# Binder design review: invasion associated locus B family protein

The target was an invasion associated locus B family protein from Nitrobacteraceae, possibly a single domain of it.

Target sequence: MRQLTTIIVAAVTIFAMAAGSNAQTTDSGKKATLPGGSSSLQESFENWTVRCAATDKGRVCNAQQQQRHRETNQLVLAVELTTNANGVLNGLVVLPFGLRLADGAVLQIDDQPPSSAIAFSTCLPVGCLIPLSFDKTMIGVLRAGTVLKVGATTNEEGKKIALSVSLKGLPLALDRLAALAHPGAPPAEKKK

Starting minibinder: MKELNEKDFTDLDKKVYKEYKEQYNHPGLVELDAKDDDGNEHRYKLVLSEDKDGDIDVRLYKIR

The predicted pose of the binder on its target:
Amino acid sequence: MRQLTTIIVAAVTIFAMAAGSNAQTTDSGKKATLPGGSSSLQESFENWTVRCAATDKGRVCNAQQQQRHRETNQLVLAVELTTNANGVLNGLVVLPFGLRLADGAVLQIDDQPPSSAIAFSTCLPVGCLIPLSFDKTMIGVLRAGTVLKVGATTNEEGKKIALSVSLKGLPLALDRLAALAHPGAPPAEKKK
Amino acid sequence: MKELNEKDFTDLDKKVYKEYKEQYNHPGLVELDAKDDDGNEHRYKLVLSEDKDGDIDVRLYKIR
């Protein structure tokens, strides 16, 4: 058993058949879950988007960036980030097919030293996944950074490539993600 | 998609507008789904920009 109900695909559930009955409650607990009483939201912060959905078990939120080929709409790169209670930023990178999986991928933030190679966890129809985990020190580097490069090796020619992930807007997106973790919390003040 | 004028806001429009006008202090784009009191689903787009005084200006659009 795994995260089979990953929040991935909030499949647009066309579920409300014409029930025709007014056996309904006077409230729904979801109005206090997301801003404006929304059931889902996305908020852009330059190159990053915060997405949330209100579910029966609470809210599910992440910060993400996607890049697509303009003609085919094929996903070229995606990054998905979420926080947990112990202050770690977790996530994944989705990379295109055709990479030498045995070599893994390498992260580099601006001109900081590159990471060691990170193993691919699996490939799905959308691409091949690299797990991410950033401790508090690395979160600080990300917040101050400009670009995250994801380096990999092509399988056919063995060429090293790097895909660039802009970090513009990530500090604000992460702040918003944290603020959304507390329904009804006071407004988060930001630098003006 | 059409921009809503504040003089014509429904109760839901006001709630969404006020939430972002008062609580959200960054420029950006917002899309959200919300239900009115009758249970009808509405999808909004908000464009948030910073005016010359540093206050957030909110333009509200209804996509459907």

All structures and binding effects here were computed, so they are plausible estimates rather than measurements.

## 1. Y20H

Y20H was flagged for a possible large loss of affinity. In the starting design, the initial reference, Y20 on the binder's first helix lay against target P35 and E43 and hydrogen-bonded to E43. Histidine left no reliable pose, perhaps because its shorter side chain could not reproduce that bond. Y20 stayed.

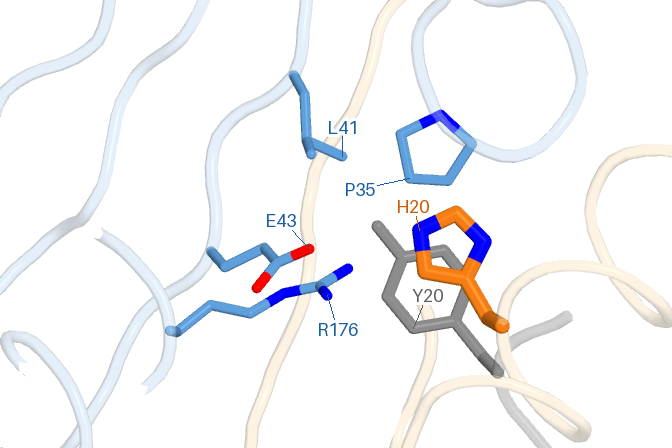
Y20H near target P35, L41, E43 and R176, with the old side chain gray, the new one orange and target residues blue. Only one of the repeated predictions is pictured each time, with dashes for its possible hydrogen bonds; some don't hold up in repeat predictions, and the text doesn't count them.

## 2. E19V

Following E19V, the binder was predicted to bind about as strongly as before. Valine rested against target loop residues P35 and G36 just as glutamate had, suggesting that this helix position did not require a charge. The reference kept E19.

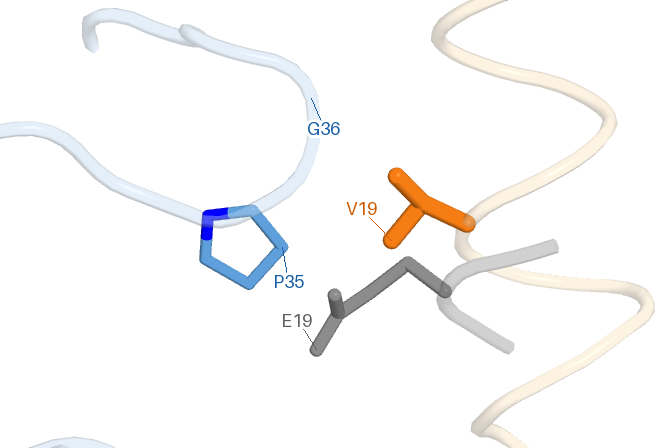
E19V beside target P35 and G36.

## 3. V30M/E31Y

V30M/E31Y was modelled as unfavorable and was dropped. On the binder's first strand, V30 had touched target E43, while E31 lay against target Q42 and paired with its backbone. The candidate could not be placed with confidence. Added bulk may have disturbed the strand pairing, but neither swap was isolated.

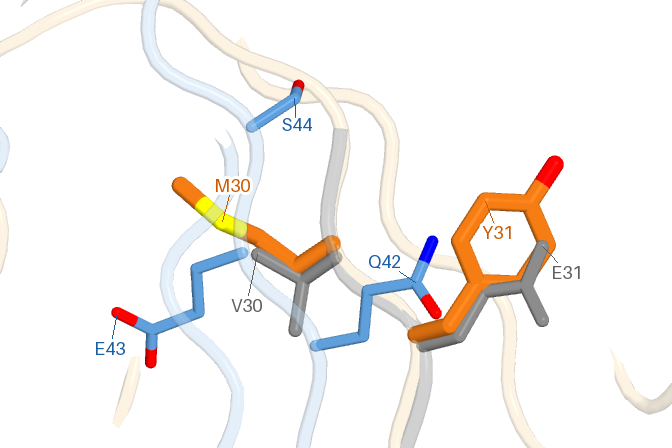
V30M/E31Y near target Q42, E43 and S44.

## 4. E31A

E31A was flagged as probably neutral for affinity and was not adopted. Alanine kept the backbone hydrogen bond to target Q42 but gave up the side-chain contact, and binder N25 left target K190. The backbone seemed to be what mattered at position 31.

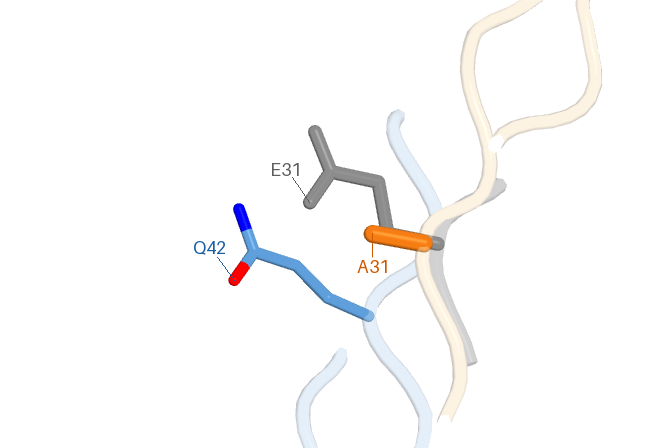
E31A beside target Q42.

## 5. E41I

Following E41I, predicted binding weakened, so E41 stayed. This glutamate on the binder's second strand had hydrogen-bonded to target S39, which isoleucine's hydrocarbon side chain could not do. Binder N25 and A34 also lost contact with target K190 and S38, respectively. A new bond from binder Y24 to target E43 apparently did not compensate.

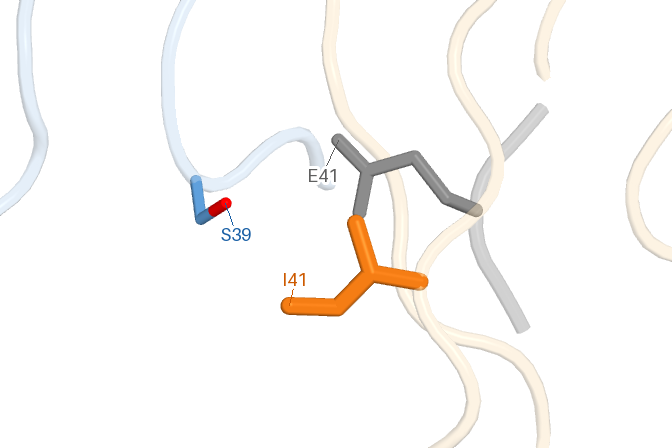
E41I near target S39.

## 6. Y24I

Y24I came out unfavorable in the prediction and was discarded. From the loop after the binder's first helix, Y24 had reached target E43, F45 and R176. Isoleucine gave no dependable pose, possibly because a short, branched side chain could not cover the same surface.

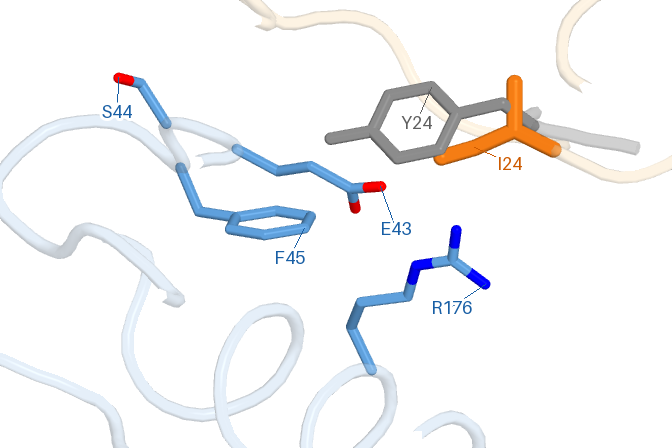
Y24I near target E43, S44, F45 and R176.

## 7. E19W/V30H

E19W/V30H was flagged for a possible affinity loss and set aside. It put rings where binder E19 had met target P35 and G36 and binder V30 had met target E43. The resulting pose was uncertain, and either swap could have been responsible.

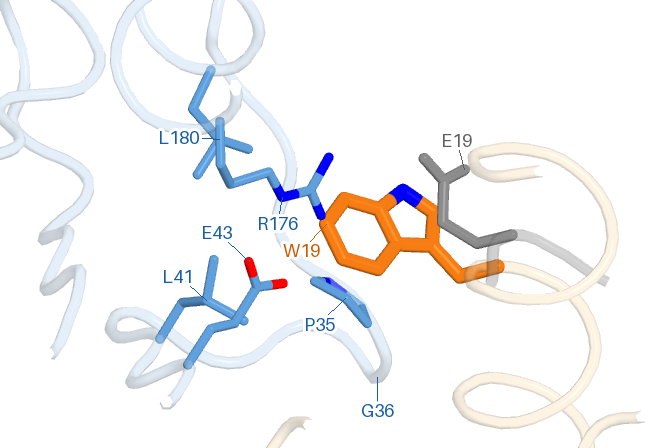
E19W near target P35, G36, L41, E43, R176 and L180.

## 8. E19F

Following E19F, the binder was expected to bind much more weakly, and no credible pose emerged. Since valine had been tolerated here, the trouble was probably fitting a bulky ring against target P35 and G36, rather than losing the charge. The reference was unchanged.

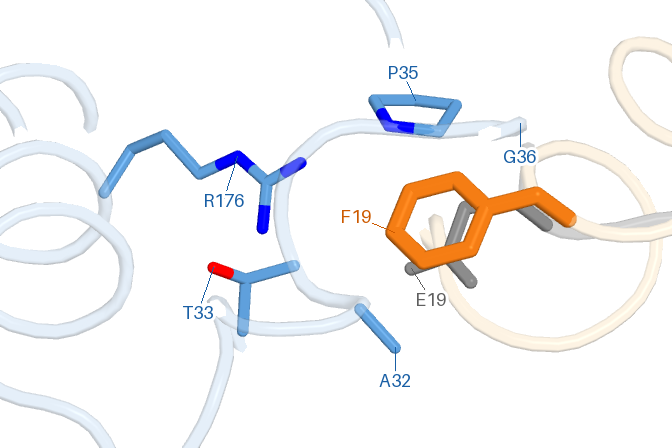
E19F near target A32, T33, P35, G36 and R176.

## 9. Y24L/D33K

Y24L/D33K was computed to be unfavorable and was not kept. It removed the binder ring that touched target E43, F45 and R176, and reversed the charge at a first-strand position hydrogen-bonded to target S39 and S40. The pose was unresolved. Losing Y24 could have sufficed, leaving lysine's effect unknown.

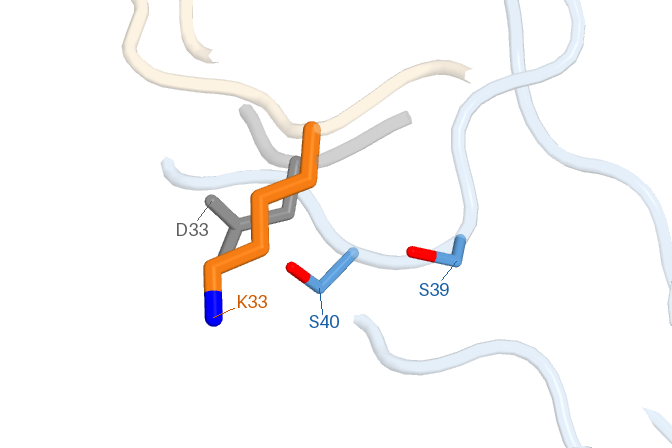
D33K near target S39 and S40.

## 10. L29K/L48F

L29K/L48F was flagged for a possible affinity gain and became the reference. On the binder's first strand, K29 kept leucine's backbone bonds to target S44. Position 48, on the second strand, had no consistent target contact before or after.

Elsewhere, binder E19 gained a hydrogen bond to the backbone of target G36, and binder Q23 met target P35 and bonded to R176. Binder Y24, N25 and H26 lost contact with target R176, K190 and L172, respectively. The helix may have settled differently, though this candidate could not show which swap was responsible.

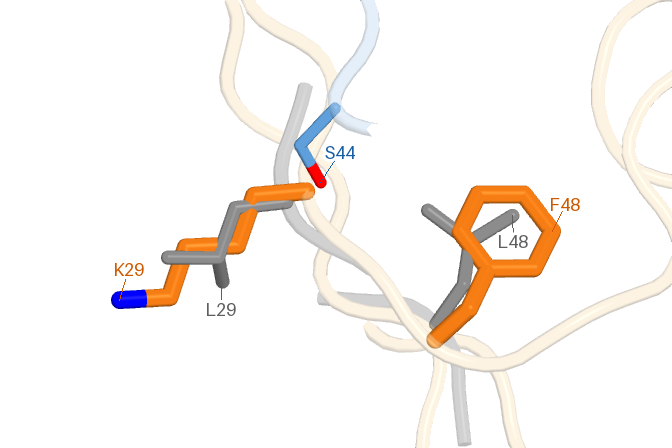
L29K/L48F with target S44, the old binder overlaid on the new pose.

## 11. A34Y

Following A34Y, predicted binding fell sharply, so A34 stayed. This small residue on the binder's first strand had sat against target S38. Tyrosine yielded no trustworthy pose, suggesting too little room beside the target loop.

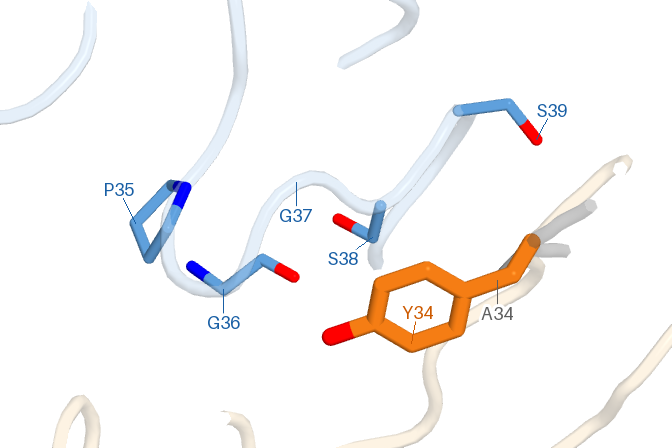
A34Y near target P35, G36, G37, S38 and S39.

## 12. K15I/H26I

K15I/H26I was modelled as unfavorable and was dropped. On the binder helix, I15 still touched target G36, but I26 in the loop only grazed target F45, where histidine had packed. The binder shifted: its P27 met target E43 and F45, and its G28 paired with the S44 backbone. Meanwhile, binder E19 lost its bond to target G36, Q23 left target P35, and Y24 left target E43. The two swaps' contributions could not be separated.

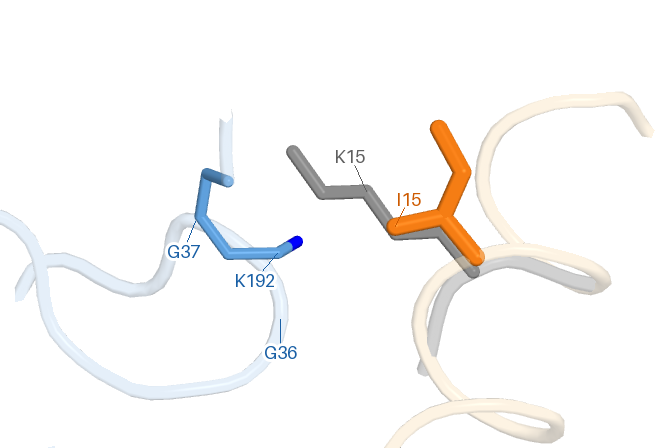
K15I near target G36, G37 and K192.

## 13. K29L

K29L was flagged for a possible affinity gain and became the reference. The backbone bonds to target S44 were unchanged, so the contacts did not explain the improvement. Restoring leucine left L48F as the only difference from the start, which pointed to F48 as the useful swap in candidate 10, perhaps through packing within the binder.

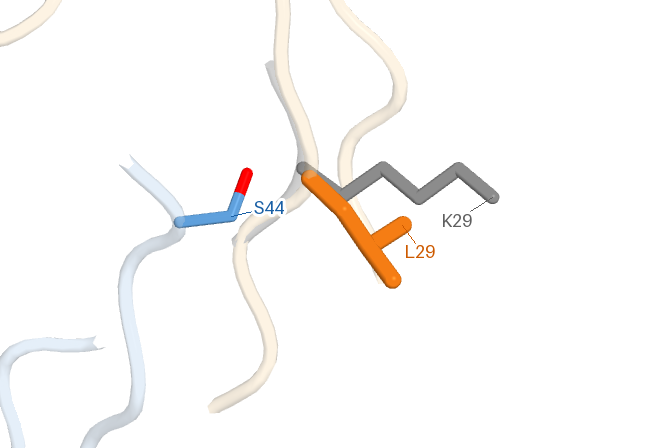
K29L beside target S44.

## 14. Y24M

Following Y24M, modelled binding was much weaker, and Y24 stayed. In the reference, this tyrosine lay against target E43, S44 and F45 and hydrogen-bonded to S44, including its backbone. Methionine kept only the F45 contact. Binder L29 also lost a bond to target S44, while binder H26 regained target L172. Together with the isoleucine and leucine candidates, this suggested that hydrophobicity could not replace a ring bearing a hydroxyl.

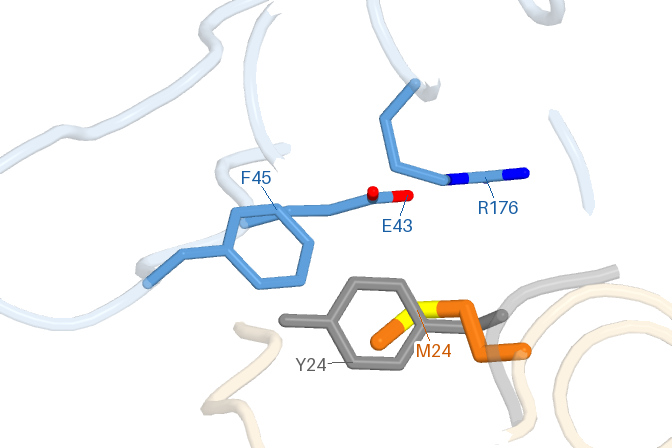
Y24M near target E43, F45 and R176, the old binder overlaid on the new pose.

## 15. K15M

K15M was predicted to be strongly unfavorable and was discarded. Methionine still touched target G36, but binder E19 lost its bond to that residue's backbone, as it had with K15I/H26I. Lysine, one helical turn away, may have held the glutamate in place through charge attraction.

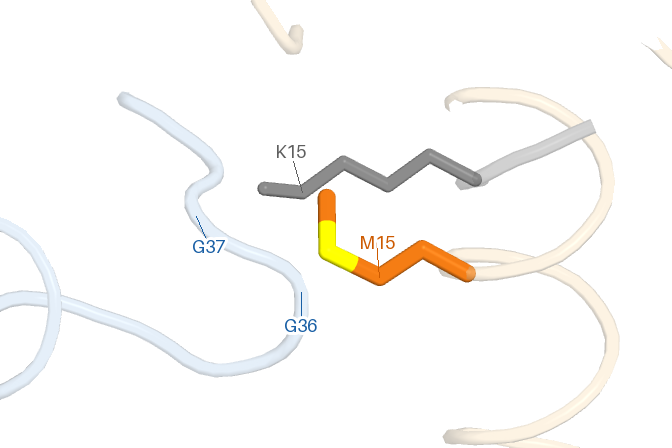
K15M near target G36 and G37.

## 16. D33H

D33H was flagged as likely to leave affinity unchanged, and the reference kept D33. Histidine preserved the backbone pairing and other hydrogen bonds with target S39 and S40. The negative charge therefore seemed dispensable when another polar side chain took its place.

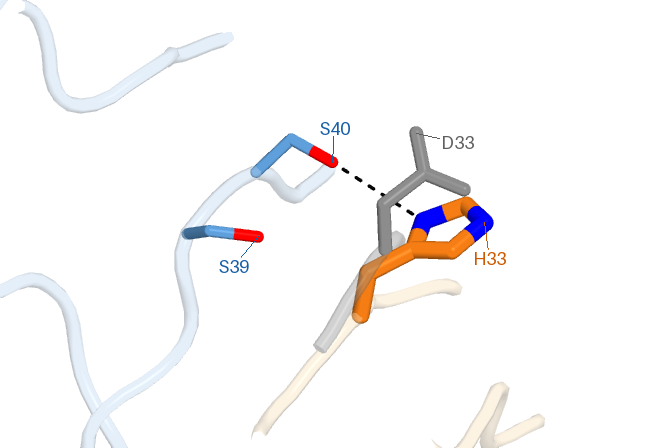
D33H beside target S39 and S40.

## 17. D33G

Following D33G, the binder was expected to bind far more weakly, with no clear pose, so D33 again stayed. Unlike histidine, glycine offered no side chain to bond with target S40. Its flexibility may also have loosened the strand that paired with target S39 and S40.

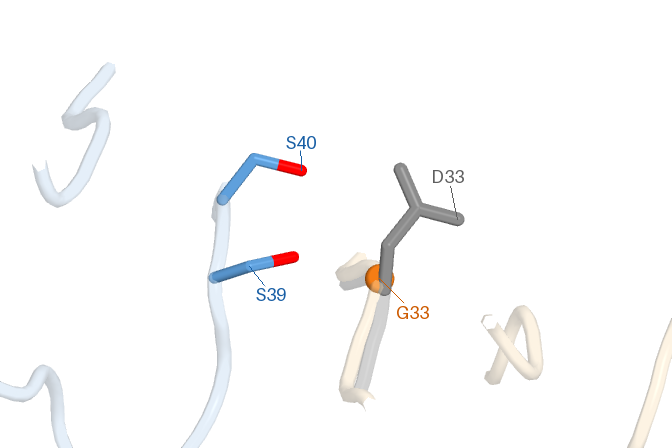
D33G near target S39 and S40.

## 18. E19D

E19D was computed to be favorable and became the reference. Aspartate kept glutamate's hydrogen bond to the backbone of target G36 and added close contact with P35 and G36. The shorter acid probably fitted the loop more snugly, consistent with the tolerance of valine and the poor showing of large rings.

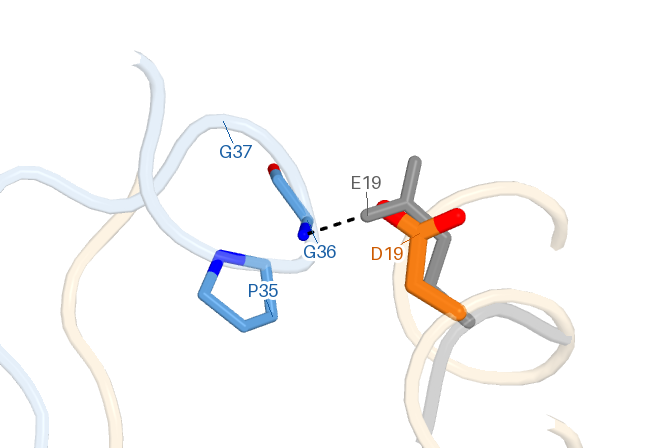
E19D beside target P35, G36 and G37.

## Final design and what the target wanted

The best design was candidate 18, carrying E19D/L48F. It had a confidently modelled interface and was predicted to bind far better than the start.

Final sequence: MKELNEKDFTDLDKKVYKDYKEQYNHPGLVELDAKDDDGNEHRYKLVFSEDKDGDIDVRLYKIR

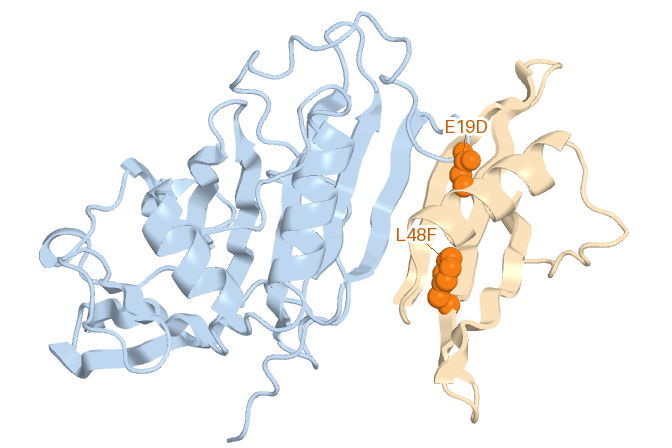
The final complex, with the target pale blue, the binder pale orange and side chains differing from the start shown as orange spheres.

The predictions favored a binder strand paired with the target's S39–S44 stretch through the backbones of L29, E31 and D33, with V30 and L32 resting on target E43 and L41. Binder position 31 tolerated alanine, position 29 did better with leucine than lysine, and position 33 accepted polar aspartate or histidine. Nearby, the models preferred small A34 against target S38 and a hydrogen-bonding E41 facing target S39.

Along the binder helix and following loop, they favored K15 and the short acid D19 at the target's P35–G36 loop, Y20 bonded to target E43, and Y24 spanning target E43–F45. F48 appeared to help indirectly.

The predictions argued against replacing either tyrosine, putting large rings at binder positions 19 or 34, placing glycine at 33, or exchanging K15 or E41 for hydrophobic residues.